Mutating a minibinder against a RelE/ParE family toxin

The target is a type II toxin-antitoxin system RelE/ParE family toxin from Gammaproteobacteria.

Target sequence: MRKVVFEGNTLETIRQLPDNTRHRSGYEIDRVQKDKEPENWKPFSTIGQGAREIRIQVDRQYRIIYIAKFEDKVHVLHVFEKKTKKTRKSDIEIAKNRLKAVIRRYR

Starting binder sequence: MSKLEKAVKKFVNENKQDYLDPESFPLLGKEIAYNVDELKGVSRAEFEVKDGVFTGRYDMSDGSKVKIKLTLKGDSVTAEVEETPASEENQ

Modelled complex:
Amino acid sequence: MRKVVFEGNTLETIRQLPDNTRHRSGYEIDRVQKDKEPENWKPFSTIGQGAREIRIQVDRQYRIIYIAKFEDKVHVLHVFEKKTKKTRKSDIEIAKNRLKAVIRRYR
Amino acid sequence: MSKLEKAVKKFVNENKQDYLDPESFPLLGKEIAYNVDELKGVSRAEFEVKDGVFTGRYDMSDGSKVKIKLTLKGDSVTAEVEETPASEENQ
């Protein structure tokens, strides 16, 4: 099972999700740690090469941005509610900045 | 014993019965992270599972650090909690 790193406040955001959303997010992250793909995901290359979004809809639309290409770790970069068709620029920038910090740790 | 260590050990004692096998044991460690109120204010966390041992490393927003290690021994769970203050007082 790969290590998981919750960057920034992502663990706190997960703690505050509705219970069924939090359980589903844990399930999907566990799949990634076991070298399985989430049940519903897409690439998110605007954030960076190898970045992905997990798509969760239990009641509202949630996204978990992660990257799993560095060593044996899964980095959770951002967790947010998708309220509009386009991902907000602020959410993209949060994930990009956290990815930059991750990359610096591997150099 | 700190409030955090007491809370973690209490949580483990109350919830361990459903996690006493190698496949489910790591989930007990994650449940601590999701449910123990004394672990609020985390700015980064890393979880590792190896050989039946769960290790959670937490960077707290106040600059302190926490390490929680759970070990499964037969039908019992050992919980170790290490806390490093943001500024240490020497004695």

None of these binders has been made or assayed; the structures and the effects on binding are all predictions.

1. V42→E changes a binder loop valine that rests against target L11 and hydrogen-bonds through its backbone to target E12. The mutation is predicted to destabilize the complex strongly, so the starting binder remains the parent sequence. The glutamate still touches L11 and forms a salt bridge with target R15, but it lies near the negative charge of E12, and binder V36 loses its backbone hydrogen bond to R15. A carboxylate between a leucine and another acid probably costs more than the salt bridge returns.

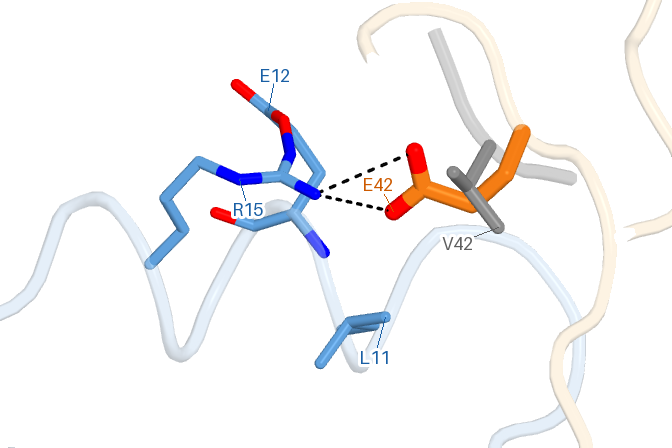
V42→E is shown with the old side chain in gray, the new one in orange, and target L11, E12 and R15 in blue. Here and below, any dashes link polar atoms that lie close in one sampled model; the text counts only contacts that most of the models share.

2. F47→M lies in the binder's first strand, where the phenylalanine pairs its backbone with target V4 and packs against V4 and F6. This is predicted to stabilize the complex, and the design becomes the parent sequence. Methionine keeps those contacts and reaches target L11, while binder K30 settles against target I29. A flexible, unbranched side chain may fit this hydrophobic patch better than a rigid ring.

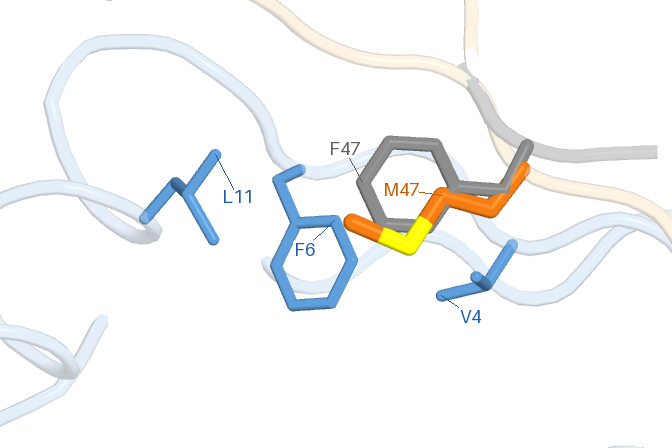
F47→M is shown with target V4, F6 and L11.

3. L39→R replaces a binder loop leucine that only grazes target E12 and R15. The change is predicted to destabilize the complex and is dropped. The backbones of binder R39 and D37 gain hydrogen bonds to R15, but binder A33 comes off target L11, binder K30 leaves target I29, and binder E23 loses its backbone bond to target K34. The loop may be rearranging at the expense of the neighboring helix.

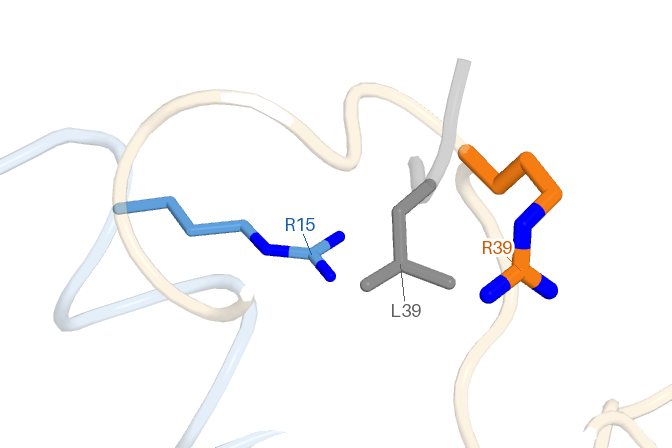
L39→R is shown beside target R15.

4. V36→Y puts a large ring at a binder loop position whose backbone hydrogen-bonds to target R15. The prediction is a marked destabilization of the complex. That bond survives and binder E46 gains packing on target K3, yet binder L27 and K30 lose their packing on target D30 and I29, respectively. The ring finds no partner of its own, and its bulk may shift the binder's second helix.

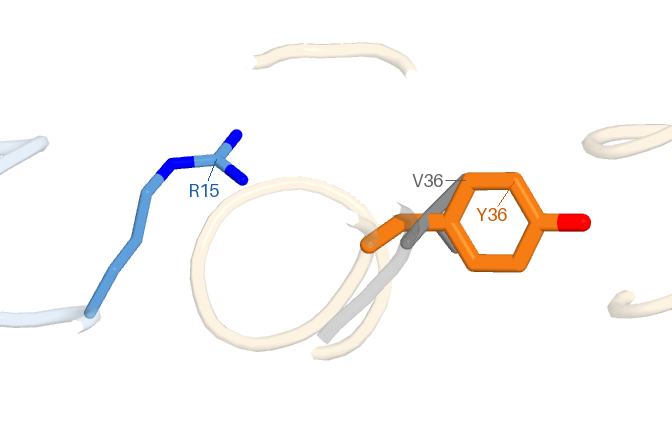
V36→Y is shown beside target R15.

5. M47→N exchanges the binder methionine lying on target V4, F6 and L11 for a short amide. It is predicted to destabilize the complex severely, and the binder can no longer be placed reliably. There are no new contacts to interpret, but burying a polar group among these hydrophobic side chains is likely to be costly.

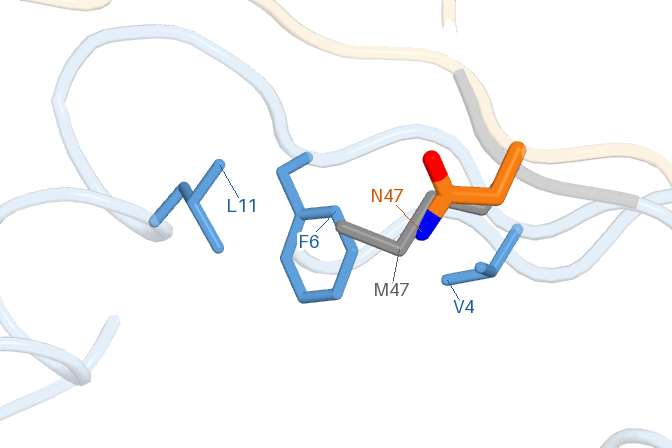
M47→N is shown with target V4, F6 and L11.

6. K40→R/E48→Q/Y58→F alters a binder loop lysine that skims target E12 and R15, a first-strand glutamate against target K3, and a second-strand tyrosine against target L11. Together they are predicted to stabilize the complex, and all three enter the parent sequence. Binder Q48 and F58 keep the old packing and E46 adds packing on K3, although R40 sits near the like charge of R15 and salt bridges to target R15 and K73 disappear. The contacts do not readily explain the gain, and no single mutation can take the credit.

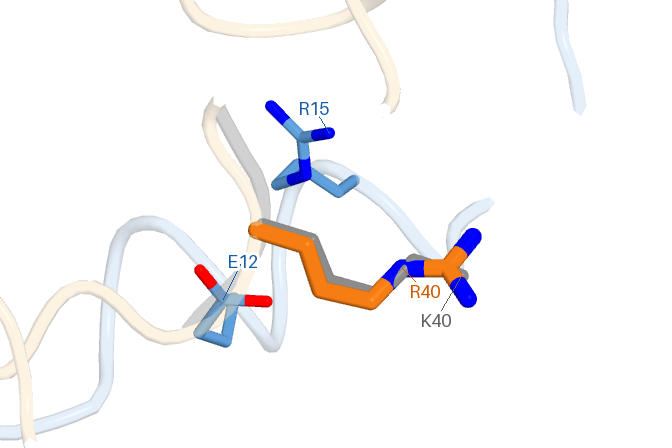
K40→R is shown with target E12 and R15.

7. A33→E affects the binder's second helix, where the alanine nestles against target L11 and its backbone hydrogen-bonds to target R15. The complex is predicted to be greatly destabilized, with no trustworthy bound arrangement. A site that suits a methyl group probably has neither the room nor the polarity for glutamate, even with an arginine nearby.

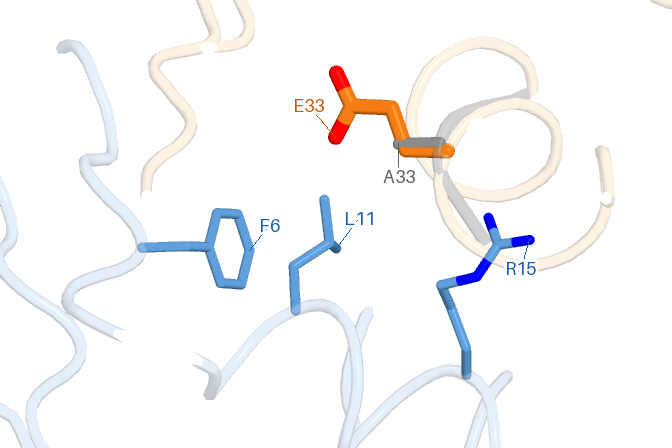
A33→E is shown with target F6, L11 and R15.

8. E23→Q/Y34→D/E46→V spans the interface. Binder E23 makes a salt bridge and a backbone hydrogen bond with target K34; binder Y34 lies across target L11, I14, R22 and G26; and binder E46 packs on target K3 and V5, pairing its charge with K3. The combination is predicted to destabilize the complex strongly. Binder D34 and E31 form salt bridges with R22, but the rest of the tyrosine's packing is gone, as are the salt bridges to K34 and K3. Losing the ring is a plausible cause, though it is not isolated here.

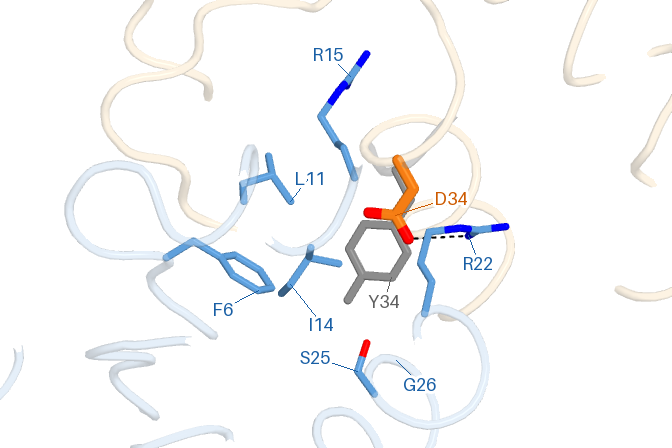
Y34→D is shown with target residues including L11, I14, R22 and G26.

9. M47→F returns the starting residue to the binder position covering target V4, F6 and L11. A large destabilization of the complex is predicted, so methionine stays. This time the ring touches the same residues, L11 included, but binder K30 loses its packing on target G26 and I29. Reaching L11 therefore cannot be methionine's whole advantage; it may also let the adjacent helix seat more closely.

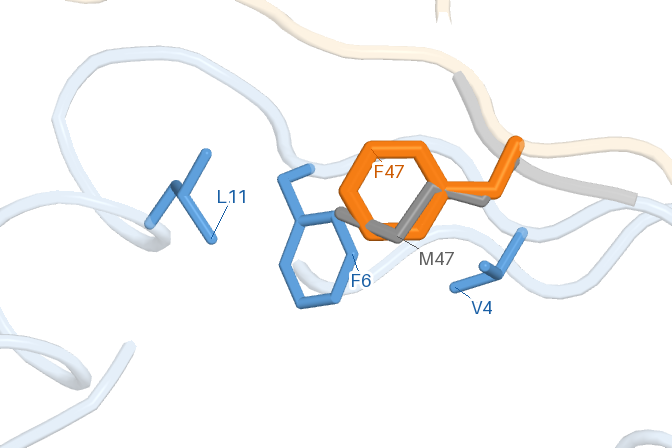
M47→F is shown with target V4, F6 and L11.

10. E23→I/Y34→L/E46→D revisits the binder glutamates paired with target K34 and K3, and the tyrosine spread over target L11, I14, R22 and G26. These mutations are predicted to destabilize the complex sharply, leaving the binder's position uncertain. Leucine may cover too little of the tyrosine's site, but the lost charge at binder position 23 or the shorter acid at 46 could also be responsible.

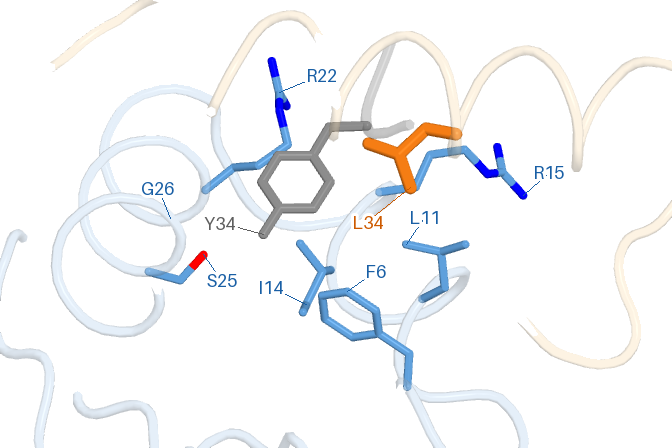
Y34→L is shown with target residues including L11, I14, R22 and G26.

11. E23→K/K30→R/A33→S changes the binder's acidic partner for target K34, its alanine on target L11, and a lysine that lies along target G26 and I29 while bonding to target D30 and Q33. The design is predicted to destabilize the complex greatly. Binder S33 keeps the alanine's contacts, but K23 hardly reaches target K34. Binder R30 hydrogen-bonds to Q33 and the G26 backbone, without the lysine's packing or its salt bridge to D30. The lost charge pairs probably contribute.

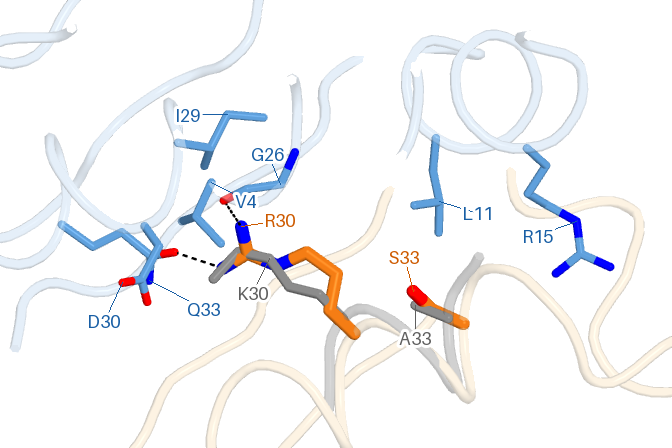
K30→R and A33→S are shown with target residues including L11, R15, G26, I29, D30 and Q33.

12. M47→I keeps the binder hydrophobic where it meets target V4, F6 and L11, but branches the side chain near the backbone. The predicted effect is a strong destabilization of the complex. Isoleucine holds V4 and F6 but misses L11, and binder K30 again comes away from target G26 and I29. Reach and shape seem to matter here alongside hydrophobicity.

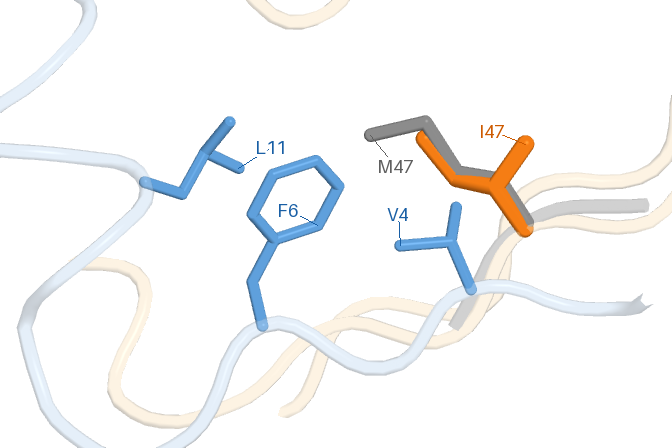
M47→I is shown with target V4, F6 and L11.

13. K30→A/A45→H/E46→D trims the binder lysine paired with target D30, enlarges an alanine that packs and pairs backbones with target F6, and shortens the acid facing target K3. This is predicted to destabilize the complex severely, and no dependable binding mode emerges. Histidine might crowd the paired strands while the other mutations weaken salt bridges, but their effects cannot be separated.

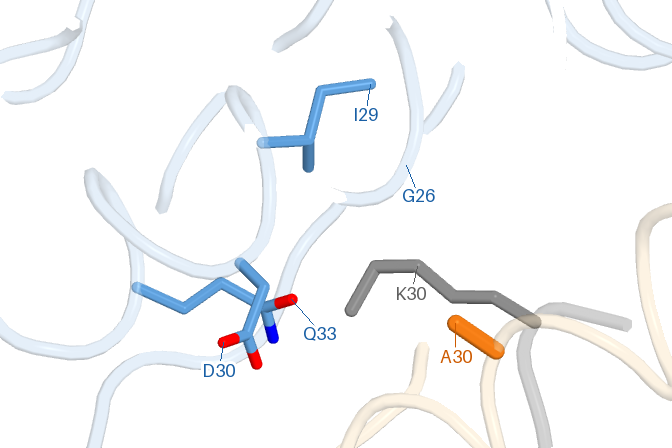
K30→A is shown with target G26, I29, D30 and Q33.

14. K30→N changes only the binder lysine that contacts target G26, I29, D30 and Q33. The mutation is predicted to destabilize the complex and is not kept. Asparagine just brushes G26 and D30, and binder M47 slips off target L11. Lysine appears to serve twice over, with its methylenes packing on the target helix and its charged tip meeting the aspartate.

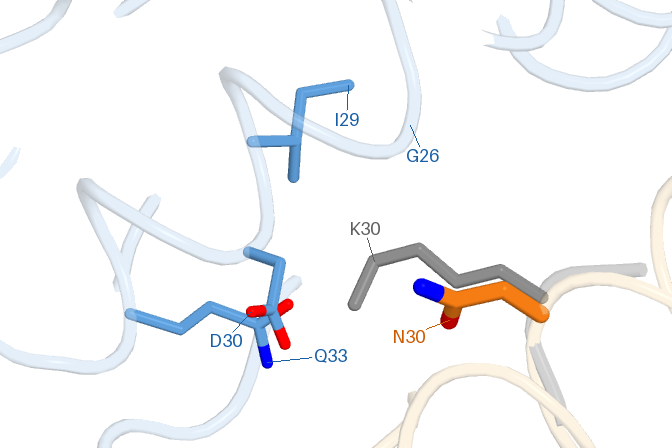
K30→N is shown with target G26, I29, D30 and Q33.

15. E31→F replaces a glutamate in the binder's second helix that makes only glancing contact with target H23. It is predicted to stabilize the complex and joins the parent sequence. The ring lies against target H23, G26 and Y27. Binder E23, L27 and Y34 also gain packing on target K34, Y27 and F6, respectively, although binder V49 loses its packing on target M1. Phenylalanine probably covers an underused surface and helps the helices sit together.

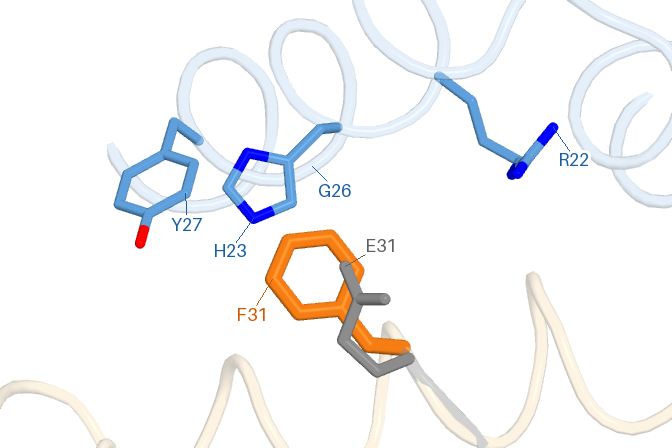
E31→F is shown with target R22, H23, G26 and Y27.

16. Q48→E restores a negative charge where the binder's glutamine packs against and hydrogen-bonds to target K3. The predicted stability of the complex is essentially unchanged, and the parent sequence keeps glutamine. Glutamate retains the packing and makes a salt bridge instead, apparently an even trade. This suggests that the gain in design 6 owes more to its other mutations.

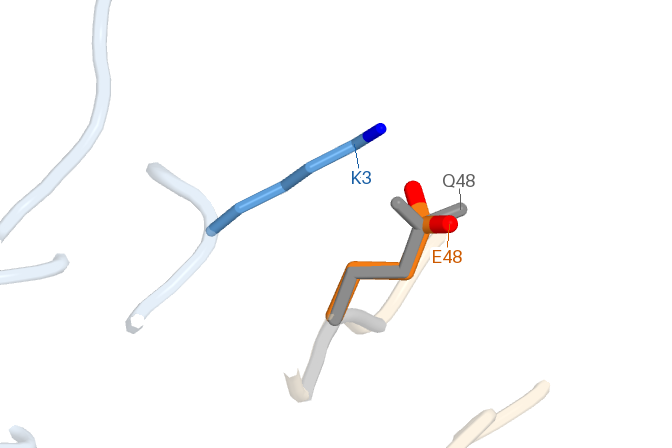
Q48→E is shown beside target K3.

17. K30→D/N35→D/V49→L involves the binder lysine paired with target D30, an asparagine hydrogen-bonded to target R22, and a valine at the fringe of target M1. The set is predicted to destabilize the complex markedly. Binder D35 gains a salt bridge to R22 and a hydrogen bond to target H23, and binder L49 packs on M1. However, the new aspartate at binder position 30 faces the target's own D30, and binder M47 leaves target L11. Repulsion and the loss of the lysine's contacts likely outweigh the additions.

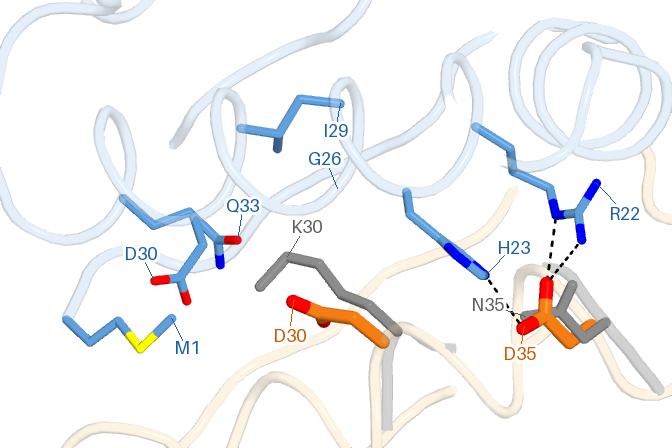
K30→D and N35→D are shown with target residues including R22, H23, G26, I29, D30 and Q33.

18. S43→V sits in the binder's first strand, where the serine shares a backbone hydrogen bond with target G8. It is predicted neither to stabilize nor to destabilize the complex appreciably, so serine stays. Valine loses that bond and only skirts target G8 and N9, while binder V49 regains packing on target M1. These changes may offset each other, or this end of the strand may simply be tolerant.

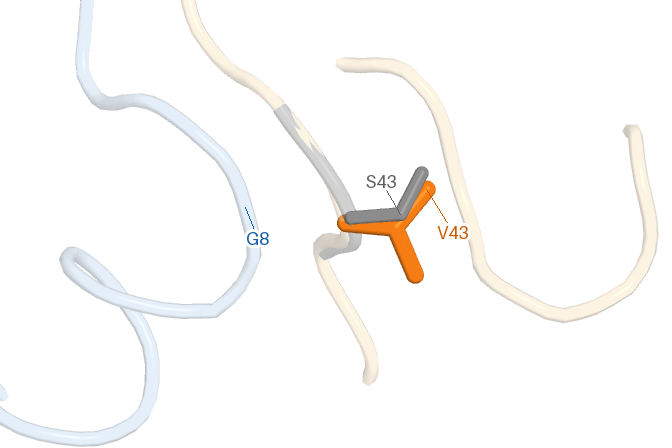
S43→V is shown beside target G8.

The best design overall is design 15, which carries E31→F/K40→R/F47→M/E48→Q/Y58→F and is predicted to form a far more stable complex than the starting binder.

Final binder sequence: MSKLEKAVKKFVNENKQDYLDPESFPLLGKFIAYNVDELRGVSRAEMQVKDGVFTGRFDMSDGSKVKIKLTLKGDSVTAEVEETPASEENQ

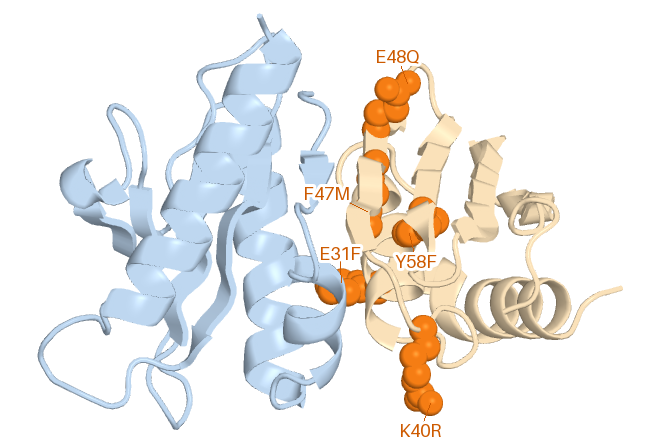
The whole final complex is shown with the target in pale blue, the binder in pale orange, and side chains that differ from the start as orange spheres.

The predictions favor a binder that pairs a strand with target V4 and F6, surrounds target L11 with nonpolar groups, and lays a helix along target R22 to Q33. On the binder's strand, position 47 does best with flexible, hydrophobic methionine, ahead of phenylalanine, isoleucine and asparagine. On its helix, position 30 favors lysine, which combines packing with a salt bridge to target D30, and position 31 favors phenylalanine against target H23, G26 and Y27. A small A33 and a nonpolar V42 in the binder suit the surface around target L11.

Combined mutations suggest, less firmly, keeping the binder's broad Y34 ring, its small A45, and its acids E23 and E46 opposite target K34 and K3. Binder position 48 accepts glutamine or glutamate, and 43 accepts serine or valine. The predictions argue against glutamate at binder positions 33 and 42, tyrosine at 36, arginine at 39, and shortening the lysine or reversing its charge at 30. Designs that gain a salt bridge while giving up established hydrophobic packing are predicted to bind less well.